# Mutating a nanobody against UPF0122 protein A6P36_03610

The target is UPF0122 protein A6P36_03610 from an unclassified Candidatus Arthromitus.

Target sequence: MDKKDLENRNQIILLIDVYGELLTEKQKRILELYFFDDLSLVEISKINNSSRQSILYSINKSIDQLKIFEEKMKILEKDRELKTKKEILLKKLSECLDYDSNCELYNFIENM

Starting nanobody, numbered sequentially along the chain: EVQLVESGGGLVQAGGSLRLSCVASGIISRNNLMAWYRQPPGNERDWVATIADTNTAYADSVKGRFTVSRDNAKNTLYLQMNSLEPEDTATYYCWDNLRKIWGQGTLVTVSS

Folding the sequences together gives this model.
Amino acid sequence: MDKKDLENRNQIILLIDVYGELLTEKQKRILELYFFDDLSLVEISKINNSSRQSILYSINKSIDQLKIFEEKMKILEKDRELKTKKEILLKKLSECLDYDSNCELYNFIENM
Amino acid sequence: EVQLVESGGGLVQAGGSLRLSCVASGIISRNNLMAWYRQPPGNERDWVATIADTNTAYADSVKGRFTVSRDNAKNTLYLQMNSLEPEDTATYYCWDNLRKIWGQGTLVTVSS
């Protein structure tokens, strides 16, 4: 994994949180050591009694598998869409409360 | 508290079919990721298939032969297994990803 892949760290952590159980225990453990515990490839290789190159290969393969799961399952995409809808709802609530009117809020809740 | 109970396992000849069921004692959200795993004798538990909403994904070893589905009215997850091979012999487990719970497992034995 190169430096640009490490800069996408937060996206990968979300993928691990949602899909990590679909990986083998070995794959999941290596990802946790690298992304959650912040161990270097050298430190992980010593723990796993494997080469640095083998650990990097495992990390990259696991990341590719997680991305394929999201492509197929779309859990994070659907969560982002729900977040957008919630932000719109909160804005509408703020507009009604700002003008001491609840009509738009009550109609939106009732039609949910 | 939600519990998962698998059923439908048994002995079948190679080339045969089985349908596994996983019944939940509580409501399973449509978007909740549910999965099937299997543990061959003397081996680790391997991911088999996953469903969330209508999106599905399969391990390469079962793709085209196994189909995961769900019946939301019955809180039931299914695994249709076709073209069974002796290497499909395993205890099959249901997984609820949101609640992080396993079922008790159902044994599938495929004889040659």
């Amino acid at each position: 994994m190169d430096k640009k892949d490490l800069e996408n760290r937060n996206q990968i952590i979300l993928l691990i949180d949602v899909y990590g159980e679909l990986l083998t225990e070995k794959q999941k453990r290596i990802l946790e050591l690298y992304f959650f515990d912040d161990l270097s490839l050298v430190e992980i290789s010593k723990i796993n009694n494997s080469s640095r190159q083998s650990i990097l290969y495992s990390i990259n393969k696991s990341i590719d598998q997680l991305k394929i799961f999201e492509e197929k399952m779309k859990i994070l995409e659907k969560d982002r869409e729900l977040k957008t809808k919630k932000e719109i709802l909160l804005k509408k609530l703020s507009e009604c409360l700002d003008y001491d009117s609840n009509c738009e809020l009550y109609n939106f809740i009732e039609n949910m | 508290e939600v519990q998962l109970v698998e059923s439908g396992g048994g002995l079948v000849q190679a080339g045969g079919s089985l349908r596994l069921s996983c019944v939940a004692s509580g409501i399973i959200s449509r978007n909740n990721l549910m999965a099937w795993y299997r543990q061959p004798p003397g081996n680790e538990r391997d991911w088999v298939a996953t469903i969330a909403d209508t999106n599905t994904a399969y391990a390469d070893s079962v793709k085209g032969r196994f189909t995961v589905s769900r019946d939301n009215a019955k809180n039931t997850l299914y695994l249709q297994m076709n073209s069974l091979e002796p290497e499909d012999t395993a205890t099959y487990y249901c997984w609820d990803n949101l609640r992080k719970i396993w079922g008790q497992g159902t044994l599938v034995t495929v004889s040659s």

All structures and binding outcomes here are computed predictions, and none comes from an experiment.

## N55S and W95S

N55S with W95S is predicted to diminish binding sharply. In the template, the best design so far, CDR2 Asn55 packs against target Met73 and hydrogen-bonds to its backbone, while CDR3 Trp95 rests on target Glu21. Serine shortens both side chains, but the mutant has no reliable pose to show which loss matters.

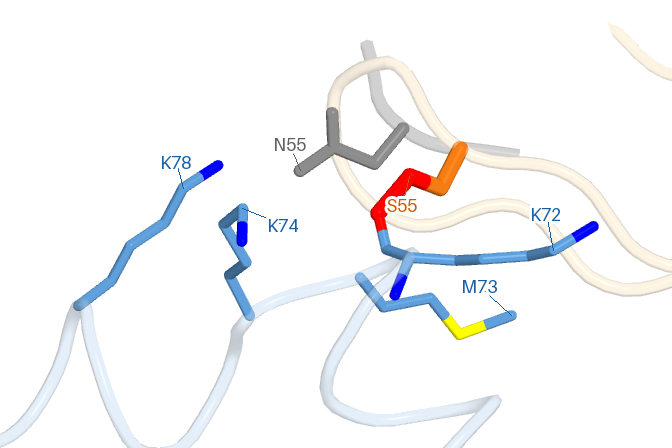
N55S near target Lys72, Met73, Lys74 and Lys78, with the old side chain gray, the new one orange and target residues blue. Throughout, dashed lines are the polar contacts of just the one model drawn; the description keeps to bonds found in a majority of the models.

## I51V and N55K

The I51V, N55K mutant is predicted to bind far more weakly. CDR2 Ile51 only grazes target Met73, so suspicion falls on position 55, where lysine replaces a hydrogen-bonding amide and brings positive charge toward a lysine-rich stretch of the target. Without a dependable pose, this remains an inference.

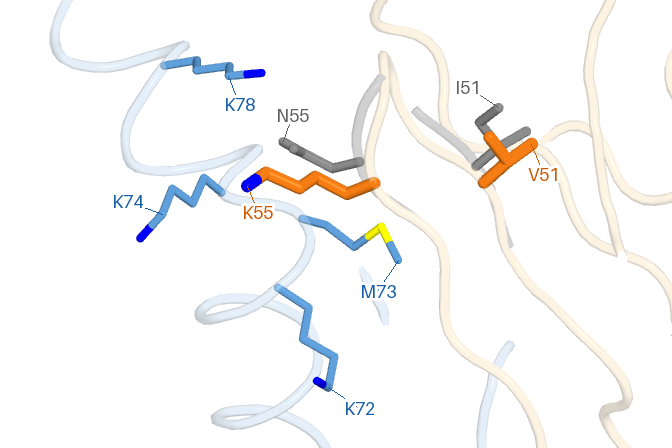
N55K and I51V beside target Lys72, Met73, Lys74 and Lys78.

## N31Y, A57D and L98R

Together, N31Y, A57D and L98R are computed to be highly unfavorable. CDR1 Asn31 and CDR3 Leu98 have no stable target contacts, whereas CDR2 Ala57 lies against target Phe69. Burying a carboxylate beside that ring could be costly, though no convincing complex emerges to confirm it.

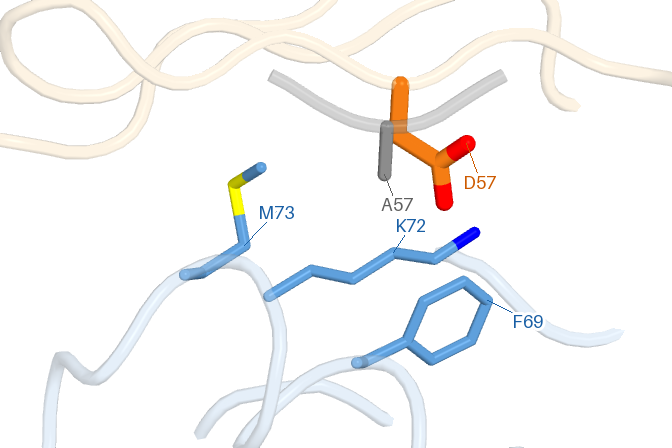
A57D with target Phe69, Lys72 and Met73.

## A57P and N97H

A57P plus N97H is predicted to diminish binding greatly, leaving the pose uncertain. Proline may distort the binder's backbone where Ala57 meets target Phe69. Histidine may be unable to reproduce the hydrogen bond from CDR3 Asn97 to the backbone of target Val18.

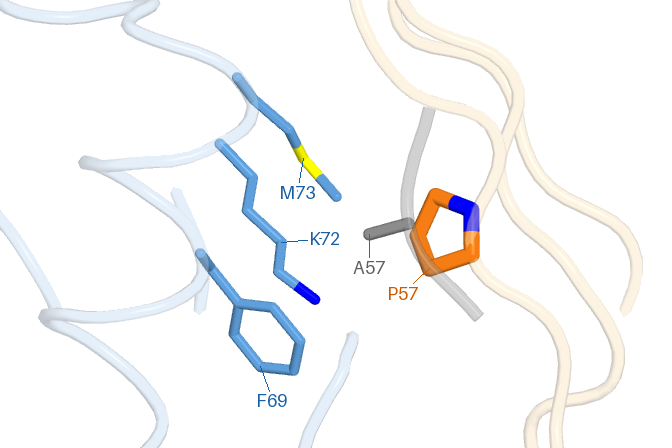
A57P with target Phe69, Lys72 and Met73.

## Y58D and N97Q

Y58D with N97Q is predicted to boost binding. Glutamine, a methylene longer than asparagine, moves the hydrogen bond from the backbone of target Val18 to that of Asp17, and packs against Val18. Binder Tyr37 also gains packing on target Glu21, and binder Thr50 on target Leu22.

CDR2 position 58 has no lasting target contact before or after, so Gln97 is the more visible explanation, although the mutations are not tested separately. Both enter the template.

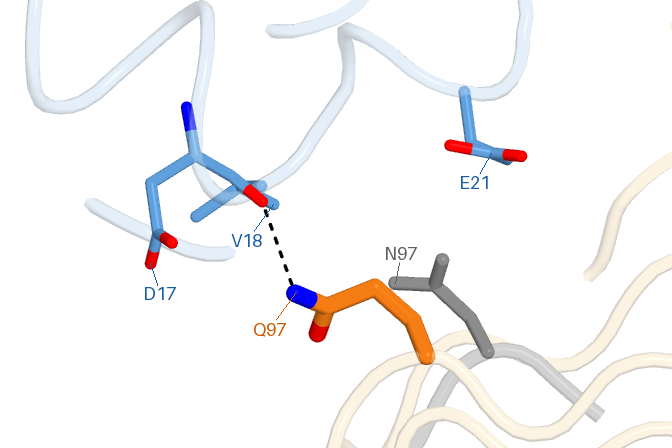
N97Q among target Asp17, Val18 and Glu21.

## N55L and Q97W

The computed effect of N55L and Q97W is strongly unfavorable. Leucine is close to asparagine in size, but its side chain cannot hydrogen-bond to the backbone of target Met73. Tryptophan puts a bulky ring where Gln97 meets target Asp17 and Val18. Either could explain the lack of a settled pose.

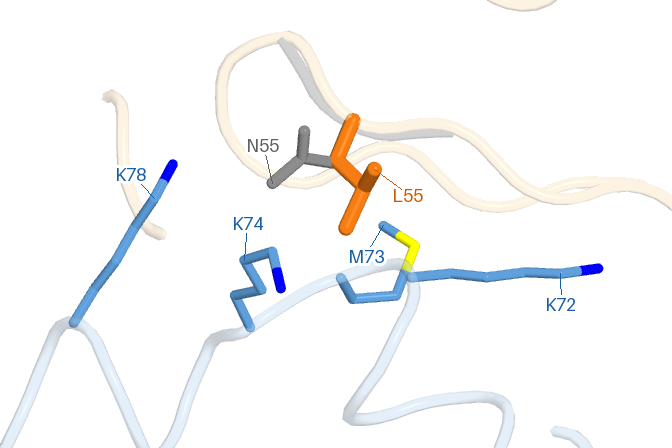
N55L, laid onto the earlier design's pose, near target Lys72, Met73, Lys74 and Lys78.

## N31Y and Q97K

N31Y with Q97K leaves predicted binding about unchanged. Lysine, long and polar like glutamine, keeps the hydrogen bond to target Asp17's backbone and the packing on Val18. Tyr31 loses the contact that Asn31 makes with target Lys78 in this template, and binder Tyr37 stops packing on target Glu21, at little apparent net cost. The template stays as it is.

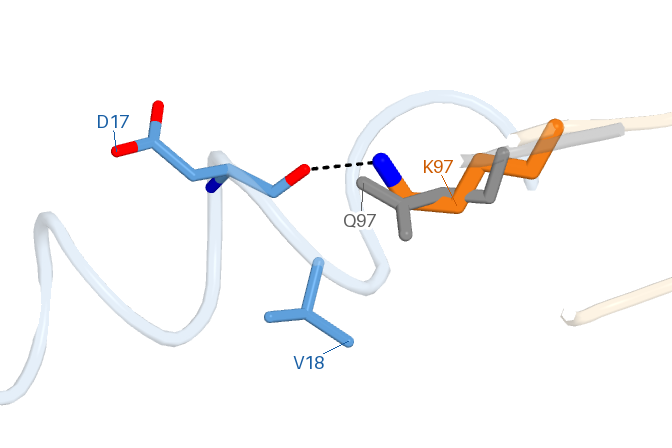
Q97K beside target Asp17 and Val18.

## D58Y, Q97L and K100R

With D58Y, Q97L and K100R, the nanobody is predicted to bind much more weakly and has no trustworthy pose. This mutant restores Tyr58, removes the amide that reaches target Asp17, and alters CDR3 Lys100, which only brushes that same residue. Both earlier gains in the sequence are undone, but the shares of the three mutations are unknown.

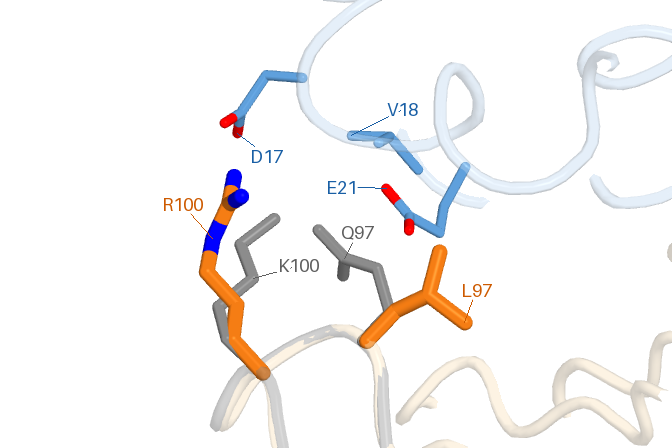
Q97L and K100R, laid onto the earlier design's pose, with target Asp17, Val18 and Glu21.

## N31I and A52M

N31I and A52M are computed to be very unfavorable as a pair. CDR2 Ala52 sits against target Ile75, where methionine may be hard to accommodate, and isoleucine replaces the polar Asn31 beside target Lys78. The mutant's placement is too uncertain to test either idea.

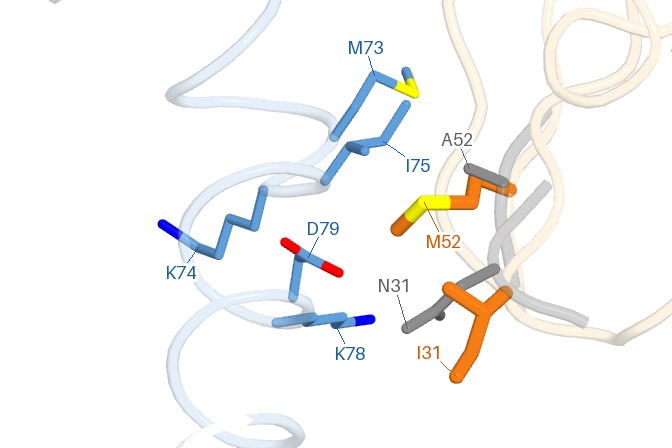
A52M and N31I near target Met73, Ile75, Lys78 and Asp79.

## T50W, A52V and T56Y

A large loss of binding is predicted for T50W, A52V and T56Y, all in CDR2. Thr50 contacts target Leu22 and Met73, Ala52 contacts Ile75, and Thr56 skims Met73. Enlarging all three may overfill this closely packed region, which would fit the absence of a well-defined complex.

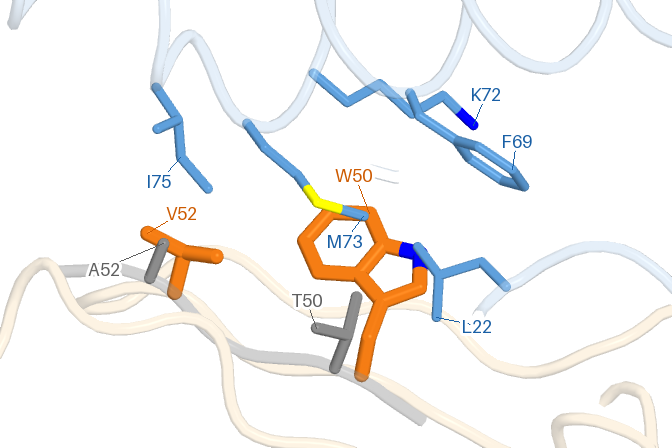
T50W and A52V facing target Leu22, Phe69, Met73 and Ile75.

## N31T and A52F

The N31T, A52F mutant is predicted to bind more weakly. Phe52 keeps the contact with target Ile75 and adds Met73, so a large side chain can fit here. However, Thr31 loses target Lys78, and binder Gln97 loses its hold on target Asp17 and Val18. The ring may shift the whole binder, gaining local packing at the expense of distant contacts.

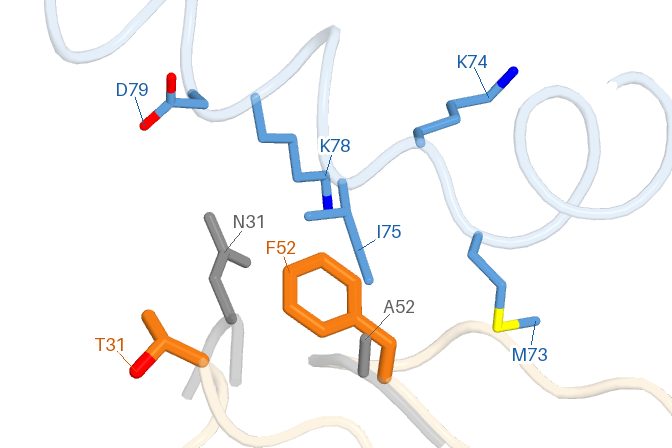
A52F and N31T near target Met73, Ile75, Lys78 and Asp79.

## N31I, A52P and K100R

Combining N31I, A52P and K100R is predicted to diminish binding severely, and no clear pose results. Proline could bend CDR2 where it meets target Ile75. The other mutations alter the binder's contact with target Lys78 and its slight touch on Asp17, so the cause is unresolved.

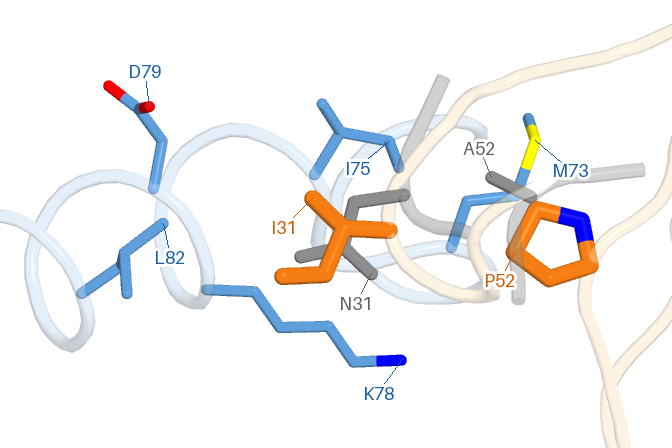
N31I and A52P with target Met73, Ile75, Lys78 and Asp79.

## T50S, D53E and A57W

T50S, D53E and A57W give a mutant predicted to bind far more weakly. Serine removes a methyl group beside target Leu22 and Met73, while tryptophan adds considerable bulk at Phe69. Glutamate keeps the charge of CDR2 Asp53, but its extra length may misalign the salt bridge to target Lys78. No reliable structure distinguishes these possibilities.

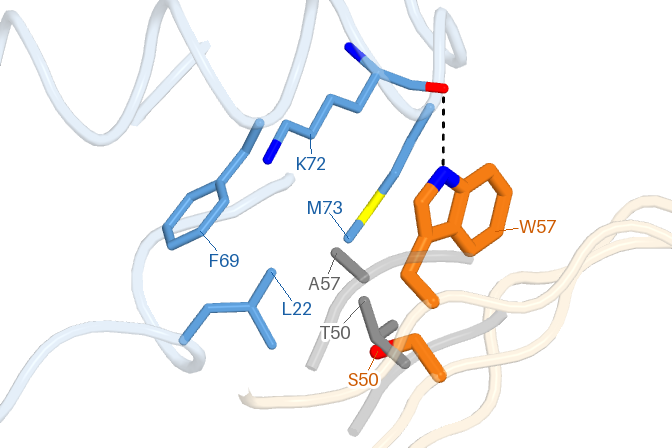
A57W and T50S against target Leu22, Phe69, Lys72 and Met73.

## N31L, L33Y and A52V

N31L, L33Y and A52V are computed to be strongly unfavorable, with no credible pose. CDR1 Leu33 nestles among target Tyr19, Leu22 and Ile75, a hydrophobic site that may not accept tyrosine's length and hydroxyl. The accompanying changes beside target Lys78 and Ile75 could also contribute.

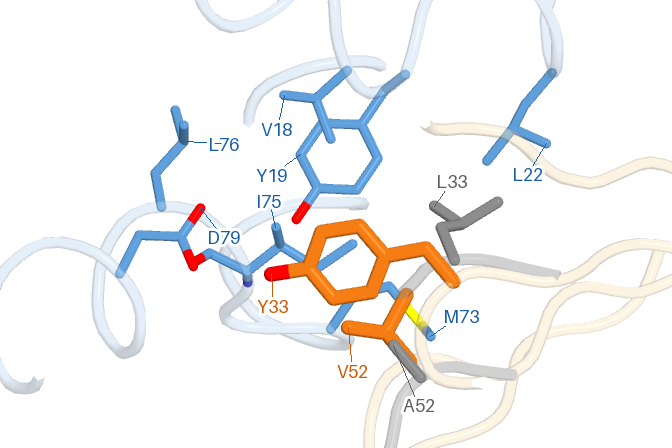
L33Y and A52V, laid onto the earlier design's pose, with target Tyr19, Leu22, Met73 and Ile75.

## T50I, A57M and Q97A

The mutant carrying T50I, A57M and Q97A is predicted to bind more tightly. Isoleucine keeps threonine's branching but replaces the hydroxyl with hydrocarbon, adding target Phe69 to its contacts with Leu22 and Met73. Flexible Met57 retains target Phe69 and reaches Lys72. Binder Trp47 gains a hydrogen bond to target Leu22's backbone and Asn31 gains packing on target Ile75, although binder Leu33 loses Leu22.

Ala97 gives up the hydrogen bond to target Asp17 and hardly touches Val18, so that bond is dispensable in this combination. Better hydrophobic packing by CDR2 plausibly outweighs it. All three mutations join the template.

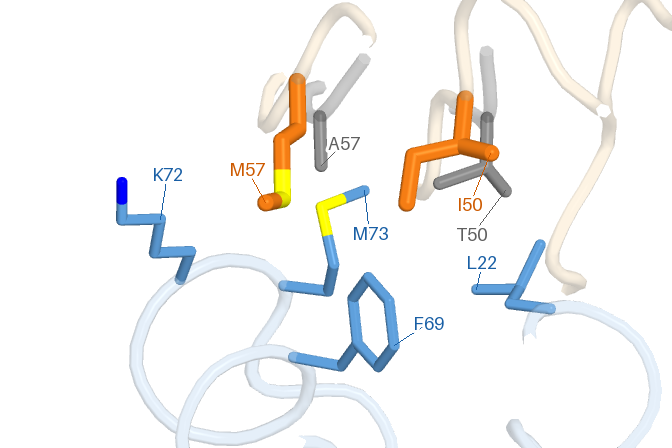
T50I and A57M against target Leu22, Phe69, Lys72 and Met73.

## I50R and A52I

Predicted binding falls steeply with I50R and A52I, and the pose becomes unreliable. Arginine brings a charge to the nonpolar patch of target Leu22, Phe69 and Met73, which is probably costly. Isoleucine also adds branched bulk against target Ile75.

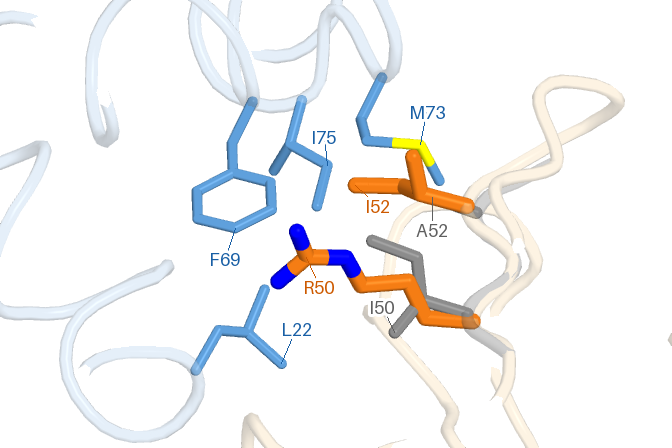
I50R and A52I, laid onto the earlier design's pose, with target Leu22, Phe69, Met73 and Ile75.

## N31V and N55G

N31V with N55G is predicted to diminish binding greatly. In the current template, Asn31 packs on target Ile75 and hydrogen-bonds to its backbone and to Asp79, and valine keeps none of this. Gly55 loses the hydrogen bond to target Met73 and barely reaches it. Binder Thr54 picks up a bond to that backbone, but the salt bridge from binder Asp53 to target Lys78 disappears. The asparagines may together hold these loops in register.

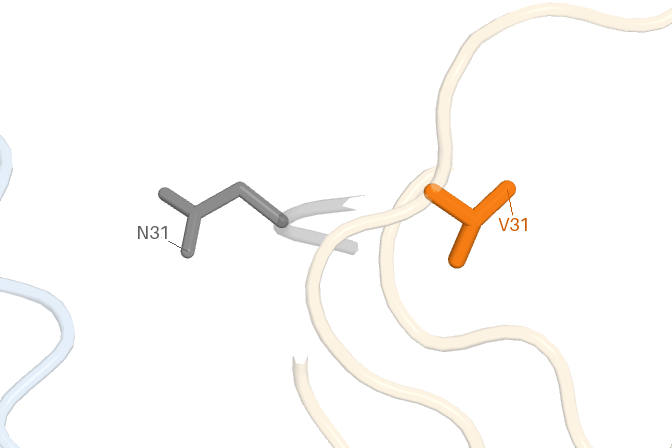
N31V, with the old binder laid onto the new pose and no target residue close enough to be drawn.

## W95A and L98I

W95A and L98I are computed to be favorable. Ala95 gives up tryptophan's packing on target Glu21, but binder Lys100 now packs on that glutamate and forms a salt bridge with it. Removing the ring may make room for this charged partner. Ile98 contacts target Val18, which leucine did not do steadily, and binder Leu33 regains target Leu22.

Both mutations pass into the template. The result also hints that losing Asn55 mattered more than losing Trp95 in the N55S, W95S mutant, though the context differs.

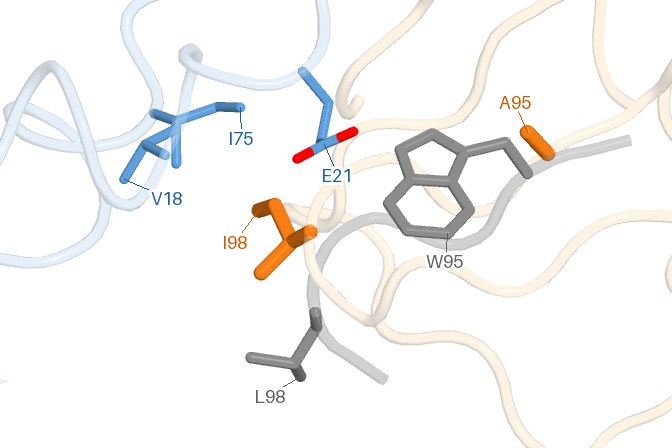
L98I and W95A near target Val18, Glu21 and Ile75.

## I50F and I51R

The I50F, I51R mutant is predicted to bind more weakly. Phe50 touches the same target Leu22, Phe69 and Met73 as isoleucine, and Arg51 grazes Met73 just as Ile51 does. The contacts do not explain the loss, and the template is retained.

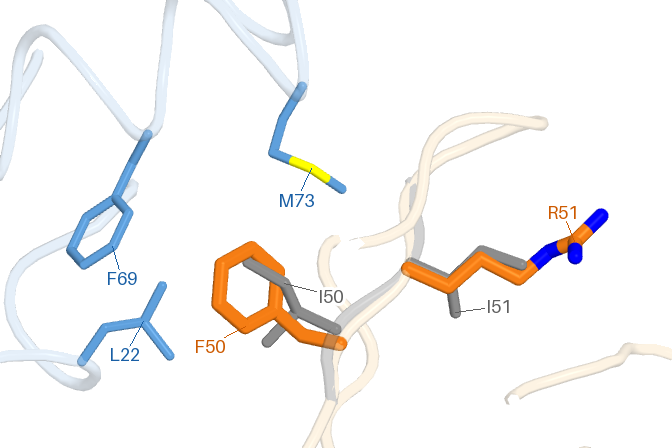
I50F and I51R with target Leu22, Phe69 and Met73.

## The final design

The best design carries T50I, A57M, Y58D, W95A, N97A and L98I relative to the start. It is predicted to bind far more tightly than the starting nanobody, with a confidently modelled interface.

Final sequence: EVQLVESGGGLVQAGGSLRLSCVASGIISRNNLMAWYRQPPGNERDWVAIIADTNTMDADSVKGRFTVSRDNAKNTLYLQMNSLEPEDTATYYCADAIRKIWGQGTLVTVSS

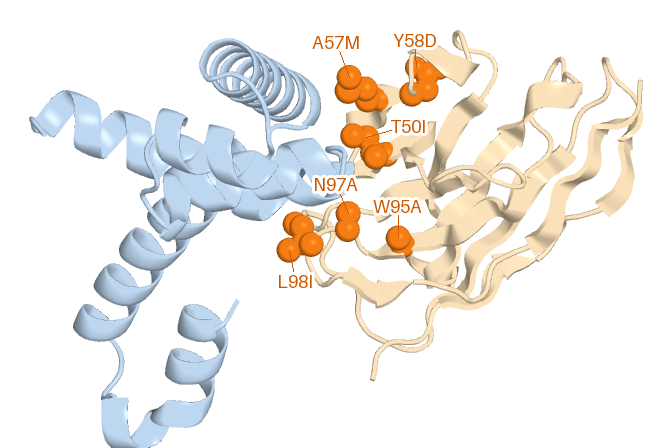
The final complex, with the target pale blue, the binder pale orange and side chains that differ from the start as orange spheres.

## What the target wants from a binder

The predictions favor nonpolar side chains over the target's helical patch of Tyr19, Leu22, Phe69, Met73 and Ile75. The binder covers it with Leu33, framework Trp47, branched Ile50, small Ala52 and flexible Met57, while Ile98 extends the packing to target Val18.

Around this core, they favor polar groups that meet the target's backbone: binder Asn31 at Ile75, Asn55 at Met73, Tyr37 at Glu21 and Trp47 at Leu22. Binder Asp53 pairs with target Lys78, and binder Lys100 with target Glu21, despite the nearby like charge of target Lys28. Alanine suffices at binder positions 95 and 97 in this setting.

The predictions argue against replacing Asn55 or Ala52, placing charge or aromatic bulk at positions 50 and 57, and putting proline in CDR2. Each of these is tested only alongside other mutations, so the warnings are inferences from recurring patterns.